Sequence changes in a minibinder against a cysteine dioxygenase family protein

The target is a cysteine dioxygenase family protein from an unclassified Nonomuraea, or possibly one domain of it. The site spans several strands, their adjoining loops and a neighbouring helix. All structures and outcomes described here are computed, and none is measured.

Target sequence: METLVRPGLDELVDGISEITARKLSLRETAFAVADLLRAGLPGLDILTEQEREGSAESYVSKPLYACDDFSIVSVVWRPGQGTVIHDHVSWCAFGILSGIEYETLYRDMGTHLVEIGRAANHPGEVSGFAPPGDIHSVVNTSTEVGVSLHVYGANVAKLGSSVRRVYDLPVR

Starting binder, 67 residues: MEYLSFAELLEYLDDEERAKLRELFKRWRKARSLEDFEKYGEELERAMEEYAKKKGLEDKIPVAVNV

Predicted starting complex, target first:
Amino acid sequence: METLVRPGLDELVDGISEITARKLSLRETAFAVADLLRAGLPGLDILTEQEREGSAESYVSKPLYACDDFSIVSVVWRPGQGTVIHDHVSWCAFGILSGIEYETLYRDMGTHLVEIGRAANHPGEVSGFAPPGDIHSVVNTSTEVGVSLHVYGANVAKLGSSVRRVYDLPVR
Amino acid sequence: MEYLSFAELLEYLDDEERAKLRELFKRWRKARSLEDFEKYGEELERAMEEYAKKKGLEDKIPVAVNV
């Protein structure tokens, strides 16, 4: 097995493990993990130069660590790449290393979705959130390759992703 | 009756009102504690209702941004 050093990862794993052991609510956990991530946001050297290239076909999501309580996932977004509209199985905290992660939030009205707001996330910014109320889509609106770290309160290696539902409803 | 999107609501507002709603949404979305999350969510809902009411649009705003 190839041993890859990822600067800052071990410290994040240790700190997040301590936070999850407190058994706080989902949203309190997200905020505490976001504070930890904000205090020690890793640099771009947590990924290799090749990993930071991303892919022309879609954004690249790569778990860097996974256990039953949480996962740390890197996402690389070439300019203009983004997600479908989705929500999450558990809490999330995320930090922006490069690019701009532009988020649109939605409300499910049964037969359609309604946009309820938008927020831009710039390099160095960190946020936390939890269900319910987490239906969103994200796009890299910068002209640079975007990189973000995401901590999810789920084992994405077992689940395959952090996504609960992909929404295929019209937006009004 | 259709609900207005955030972008559609902003089109009815003046520059000061638009800036206020954008700032409150940002604070709510980027809240760092439950207290701030609830505080800014409530302020955002109040501002949306107030501004929509001035334009006769109060029935077209999604009821809650907090969940």

Each mutant is made from the best design so far and compared with it, and its changes are carried forward only where stated.

The mutant changing tyrosine 3 to methionine and lysine 30 to arginine behaves as a severely compromised binder in the prediction. Beforehand, loop residue Tyr3 rests on target Met109, while Lys30 in helix 2 pairs with target Glu125 and hydrogen bonds to the Ala120 backbone. The mutant cannot be placed reliably, and the two effects cannot be separated.

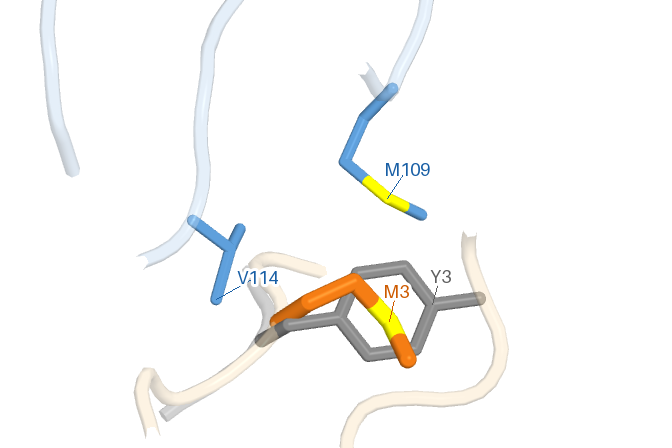
Tyrosine 3 to methionine, overlaid on the earlier pose, with the old side chain gray, the new one orange and target Met109 and Val114 blue. Each close-up shows one of several predicted models, with close polar atoms joined by dashes; a bond that most other predictions lack is treated as absent in the text.

Modelling places lysine 30 to glutamate with arginine 32 to leucine far below the best design so far. Glu30 would put a negative charge beside target Glu125, which may outweigh any relief from removing the positive Arg32 next to target Arg38. No dependable pose is available to confirm this.

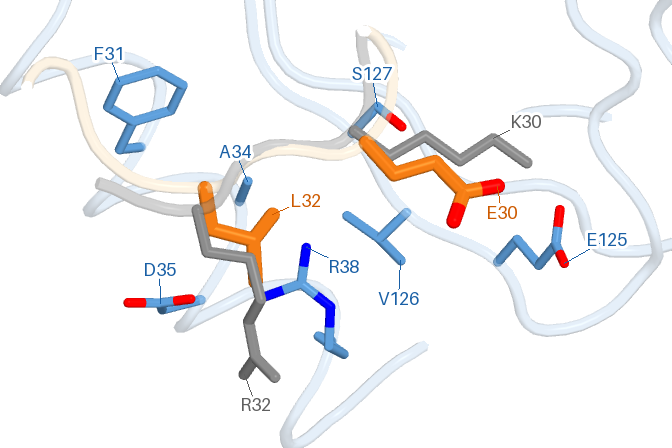
Lysine 30 to glutamate and arginine 32 to leucine, overlaid on the earlier pose near target Arg38 and Glu125.

Changing alanine 31 to serine and arginine 32 to alanine greatly weakens predicted binding. In the unchanged loop, Ala31 only grazes target Phe31, whereas Arg32 lies against target Arg38. The mutant's position is uncertain, but losing the long side chain may cost useful packing.

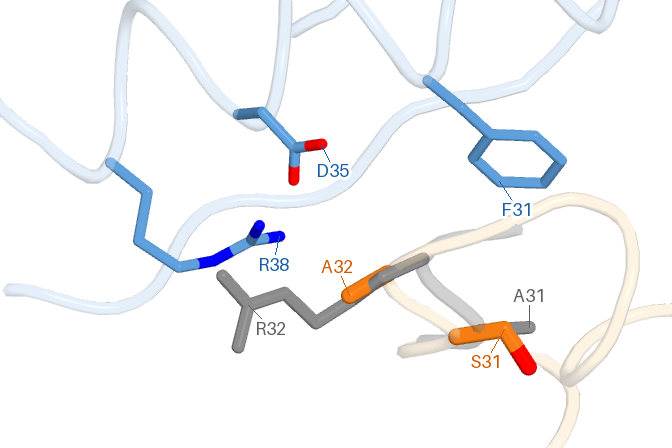
Alanine 31 to serine and arginine 32 to alanine, with target Phe31, Asp35 and Arg38.

With tyrosine 3 to leucine and arginine 32 to lysine, the complex is predicted to hold less tightly. Lys32 reproduces both the packing and the like-charge pairing with target Arg38. Leu3 scarcely reaches target Met109, suggesting that it covers this surface less well than an aromatic ring.

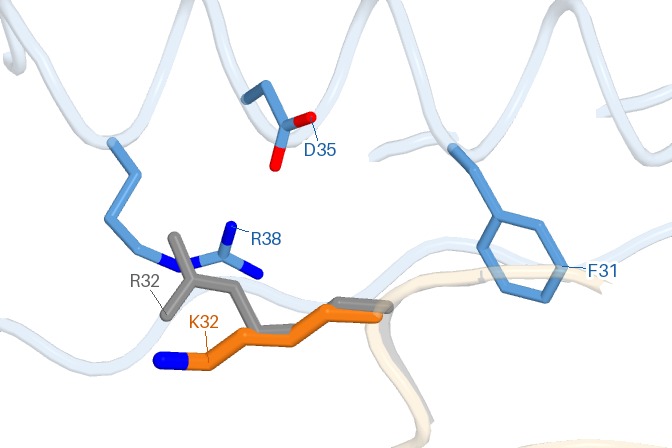
Arginine 32 to lysine, with target Phe31, Asp35 and Arg38.

After changing phenylalanine 37 to leucine and asparagine 66 to glycine, the binder is expected to bind much more loosely. Phe37 in helix 3 originally lies against target Arg27 and Phe31, and Asn66 just brushes target Arg107. No reliable pose emerges; the lost ring or a more flexible tail could be responsible.

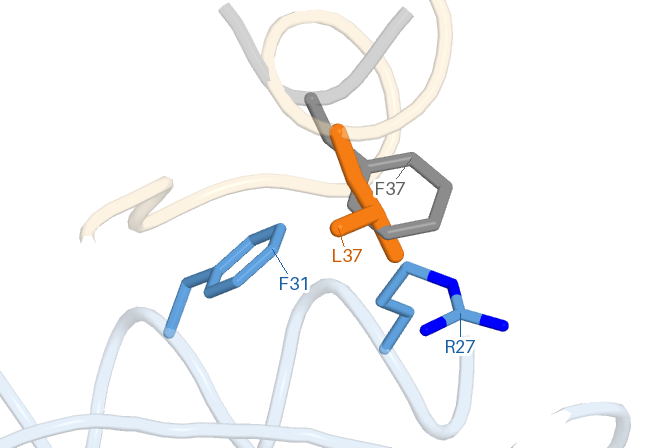
Phenylalanine 37 to leucine, overlaid on the earlier pose near target Arg27 and Phe31.

Introducing phenylalanine 6 to lysine and glutamate 23 to alanine greatly loosens the binder's predicted grip. Phe6 in helix 1 covers target Ile116 and Gly117 and shares a backbone hydrogen bond with Glu115, while binder Glu23 has no lasting contact. A charged side chain probably suits this patch poorly, although the mutant's placement is unresolved.

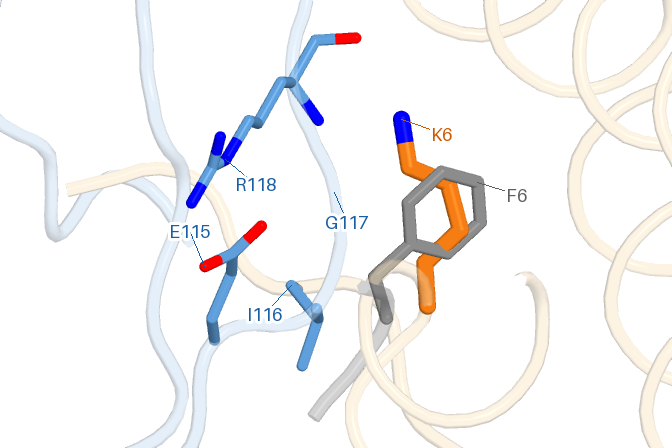
Phenylalanine 6 to lysine, overlaid on the earlier pose near target Glu115 through Arg118.

The mutant changing arginine 22 to lysine and phenylalanine 37 to tyrosine behaves as an improved binder in the prediction. Neither residue at position 22 steadily touches the target, and Tyr37 meets target Arg27 and Phe31 as phenylalanine does. Its hydroxyl may suit the partly polar surroundings, but the contacts do not explain the gain. Both changes are carried forward.

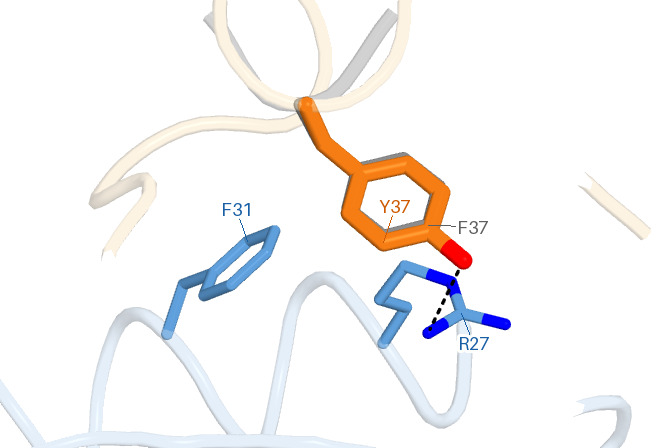
Phenylalanine 37 to tyrosine, with target Arg27 and Phe31.

Modelling ranks serine 5 to alanine with tyrosine 37 to histidine below the best design so far. The binder adopts a different pose: position 5 moves from target Glu115 to Lys62, and position 37 leaves target Arg27 and Phe31 for a glancing contact with Ser161. The smaller, more polar ring may anchor helix 3 less well.

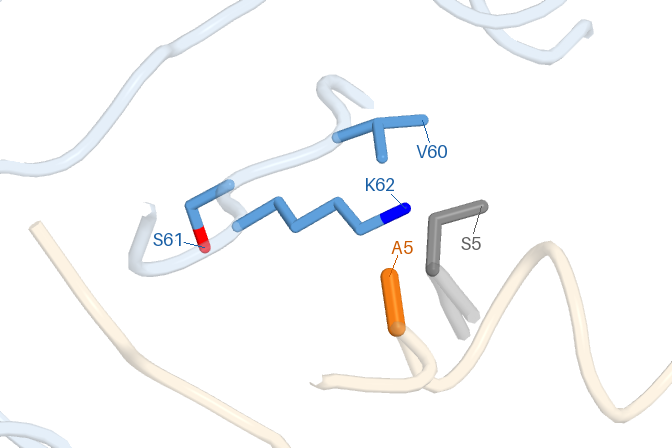
Serine 5 to alanine, with the old binder overlaid on the new pose near target Val60, Ser61 and Lys62.

Changing arginine 32 to glutamate and valine 67 to leucine weakens predicted binding. Glu32 forms a salt bridge with target Arg38, but Leu67 loses valine's contact with target Pro132, and binder Arg29 leaves target Phe129. Binder Val63 and Asn66 gain contacts with target Arg107 and Pro132, respectively. These gains and the charge pairing apparently fail to offset the losses.

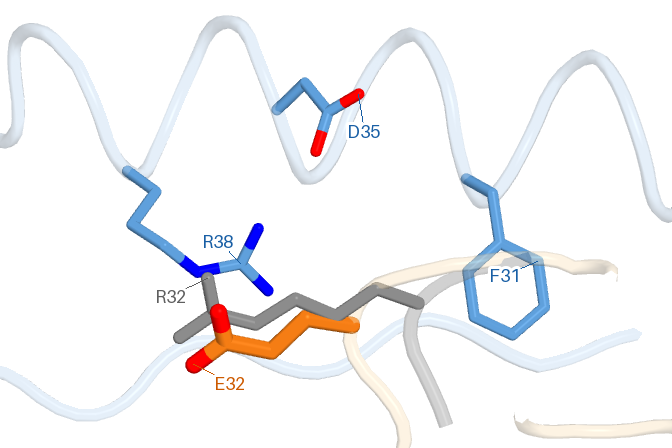
Arginine 32 to glutamate, with target Phe31, Asp35 and Arg38.

With leucine 34 to glutamate and methionine 48 to tyrosine, the complex is predicted to hold much more tightly. Leu34 only skims target Arg27 and Phe31 in the preceding design, whereas Glu34 lies against Arg27 and Glu28 and forms a salt bridge with Arg27. Further along helix 3, Tyr48 hydrogen bonds to the backbone of target Ile116, where methionine has no steady contact. Binder Tyr3 and Phe6 also broaden their packing, although Lys30 gives up target Ala120 and Glu125. Either new polar interaction could contribute, and both changes are carried forward.

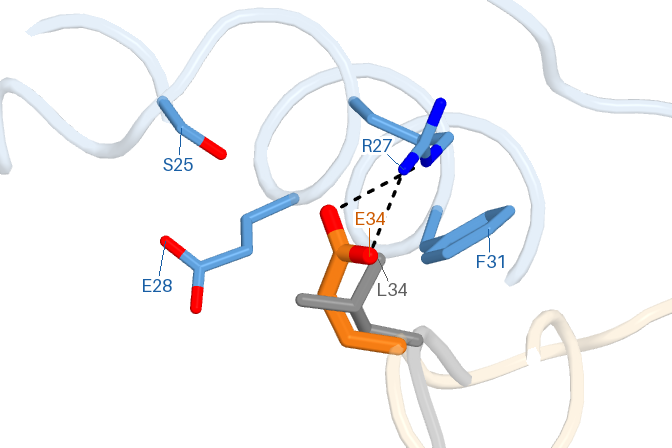
Leucine 34 to glutamate, with target Ser25, Arg27, Glu28 and Phe31.

The mutant changing arginine 29 to tyrosine and valine 67 to aspartate is modelled as a much poorer binder. Tyr29 hydrogen bonds to target Glu103 and Asn121, but lacks arginine's salt bridge to Glu103 and its contact with Phe129. Asp67 retains little of valine's packing against target Arg107 and Pro132. Lost charge pairing and lost nonpolar contact may both matter.

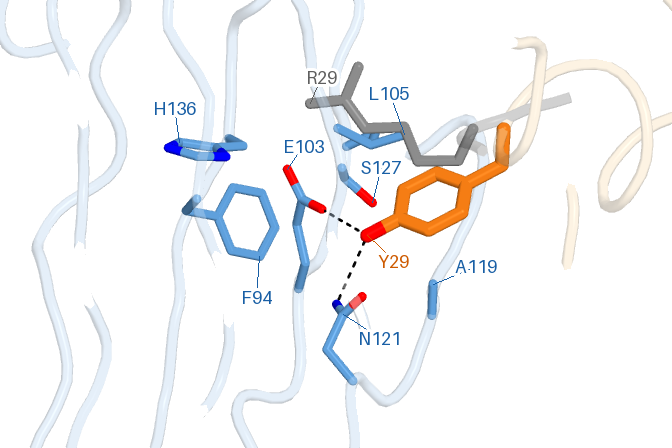
Arginine 29 to tyrosine, with target Glu103, Leu105, Ala119 and Asn121.

The prediction puts serine 5 to tyrosine with arginine 29 to asparagine far below the best design so far. Ser5 makes only marginal contacts, whereas Arg29 engages target Glu103, Leu105 and Phe129. The mutant has no trustworthy pose, but short, neutral asparagine is unlikely to replace those interactions.

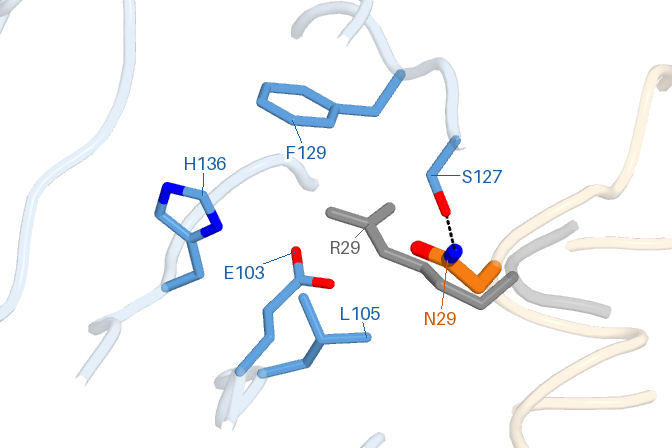
Arginine 29 to asparagine, with target Glu103, Leu105 and Phe129.

Changing arginine 32 to tyrosine and serine 33 to isoleucine sharply weakens predicted binding. By this stage Arg32 has a salt bridge with target Asp35, which tyrosine cannot form, and Ser33 lightly touches target Phe31. The altered loop may also fit poorly, though no reliable complex shows this.

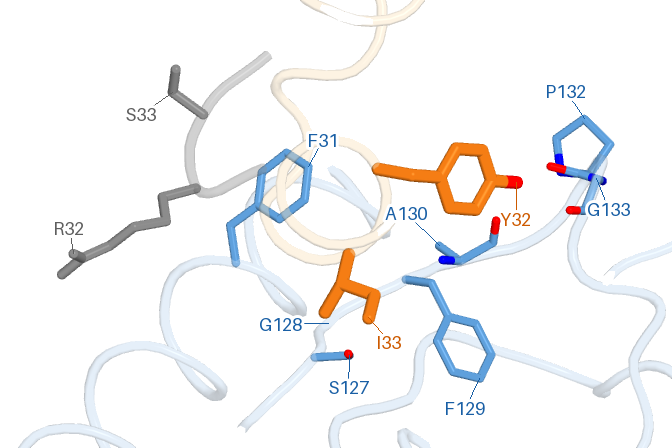
Arginine 32 to tyrosine and serine 33 to isoleucine, overlaid on the earlier pose near target Phe31, Phe129 and Pro132.

With lysine 22 to arginine and tyrosine 37 to phenylalanine, the complex is predicted to hold less tightly. Phe37 keeps the same partners, while Arg22 hydrogen bonds to target Tyr102 but approaches the like-charged Arg118. Binder Tyr3 also loses target His112. This reversal supports Lys22 and Tyr37 as a pair without showing which matters more.

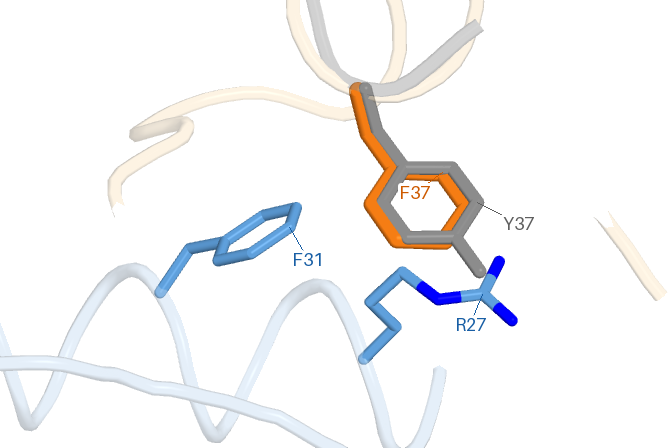
Tyrosine 37 to phenylalanine, with target Arg27 and Phe31.

After changing tyrosine 3 to glutamate and lysine 39 to arginine, the binder is expected to bind far more loosely. Glu3 exchanges packing across target Met109, His112 and Val114 for a hydrogen bond to His112, and binder Phe6 and Phe25 lose some contact. Position 39 has no steady partner in either form, so the missing ring is the likelier cause.

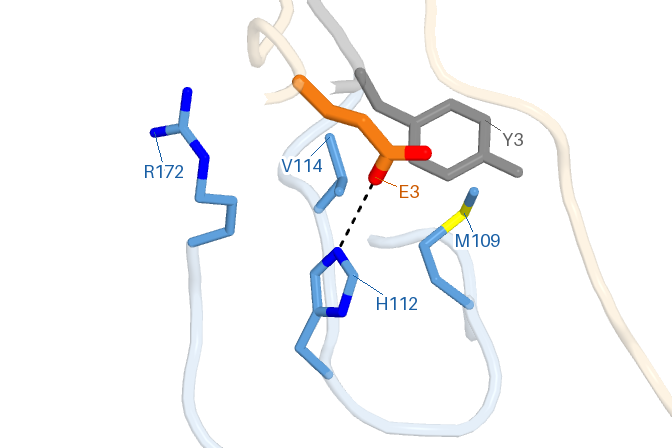
Tyrosine 3 to glutamate, with target Met109, His112 and Val114.

Introducing arginine 29 to lysine and arginine 32 to lysine greatly loosens the predicted grip. Both charges are preserved, yet the binder finds no well-defined position. Arginine's broad, flat guanidinium group may engage target Glu103 or Asp35 and their neighbours in ways that lysine's amine cannot.

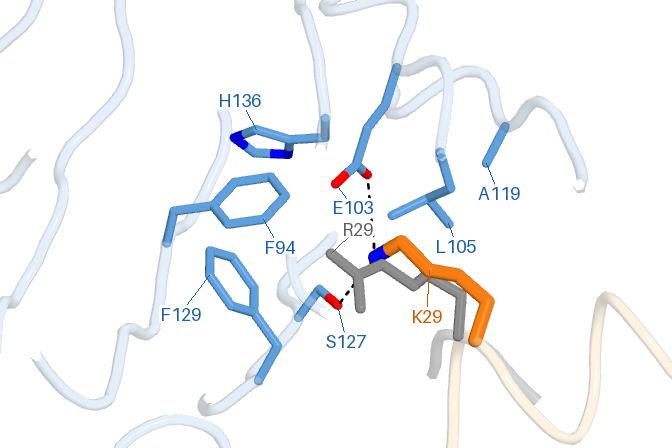
Arginine 29 to lysine, with target Glu103, Leu105 and Phe129.

The mutant changing phenylalanine 6 to tyrosine and valine 67 to asparagine behaves as a weaker binder in the prediction. Tyr6 preserves the contacts with target Glu115 through Arg118. Asn67 trades packing against target Arg107 and Pro132 for a hydrogen bond to the Pro132 backbone, and binder Tyr3 loses target His112 and Val114. Reduced packing at the binder's two ends may explain the decline.

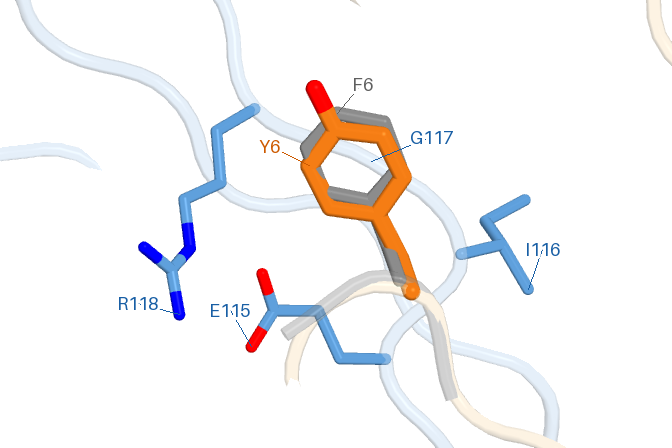
Phenylalanine 6 to tyrosine, with target Glu115 through Arg118.

Modelling places phenylalanine 25 to isoleucine with glutamate 34 to glutamine far below the best design so far. Phe25 in helix 2 spans target Leu105 and Ile116 through Ala119, a surface that isoleucine probably cannot cover. Neutral Gln34 also cannot keep the salt bridge with target Arg27. Either loss could underlie the mutant's lack of a settled pose.

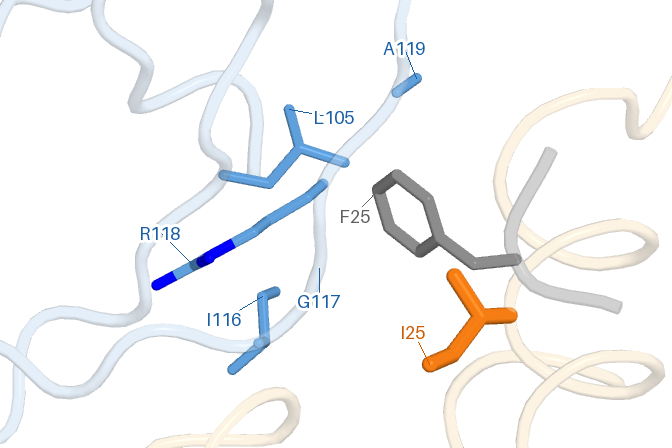
Phenylalanine 25 to isoleucine, with target Leu105 and Ile116 through Ala119.

The best design overall carries arginine 22 to lysine, leucine 34 to glutamate, phenylalanine 37 to tyrosine and methionine 48 to tyrosine. Its predicted binding is far better than that of the starting design, and its interface is modelled with confidence.

Final sequence: MEYLSFAELLEYLDDEERAKLKELFKRWRKARSEEDYEKYGEELERAYEEYAKKKGLEDKIPVAVNV

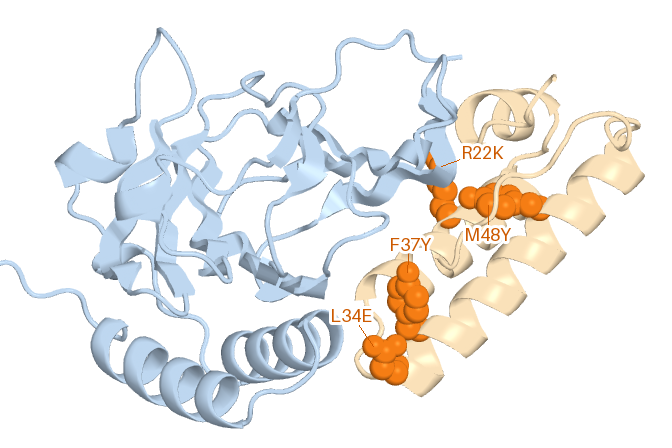
The final complex, with the target pale blue, the binder pale orange and side chains that differ from the start as orange spheres.

Along the target's strands and adjoining loop, the predictions favor aromatic binder side chains: Tyr3 over Met109, His112 and Val114, Phe6 along Glu115 through Arg118, and Phe25 and Trp28 against Leu105. At the target helix they favor an aromatic ring at binder position 37, best as tyrosine accompanied by Lys22. The binder's tail offers backbone hydrogen bonds to target Arg107 and a compact, nonpolar Val67 to target Pro132.

Around this packing, the favored design pairs binder Arg29 with target Glu103, Arg32 with target Asp35 and Glu34 with target Arg27, while Tyr48 reaches the backbone of target Ile116. Binder Lys26 pairs with target Glu125, and Lys30 hydrogen bonds to target Asn121 and Ser127. The predictions disfavor smaller or charged replacements for the rings at positions 3, 6, 25 and 37, polar residues at 67, and replacement of Arg29 or Arg32, even by lysine. Because every mutant combines two changes, each preference at a single position remains an inference.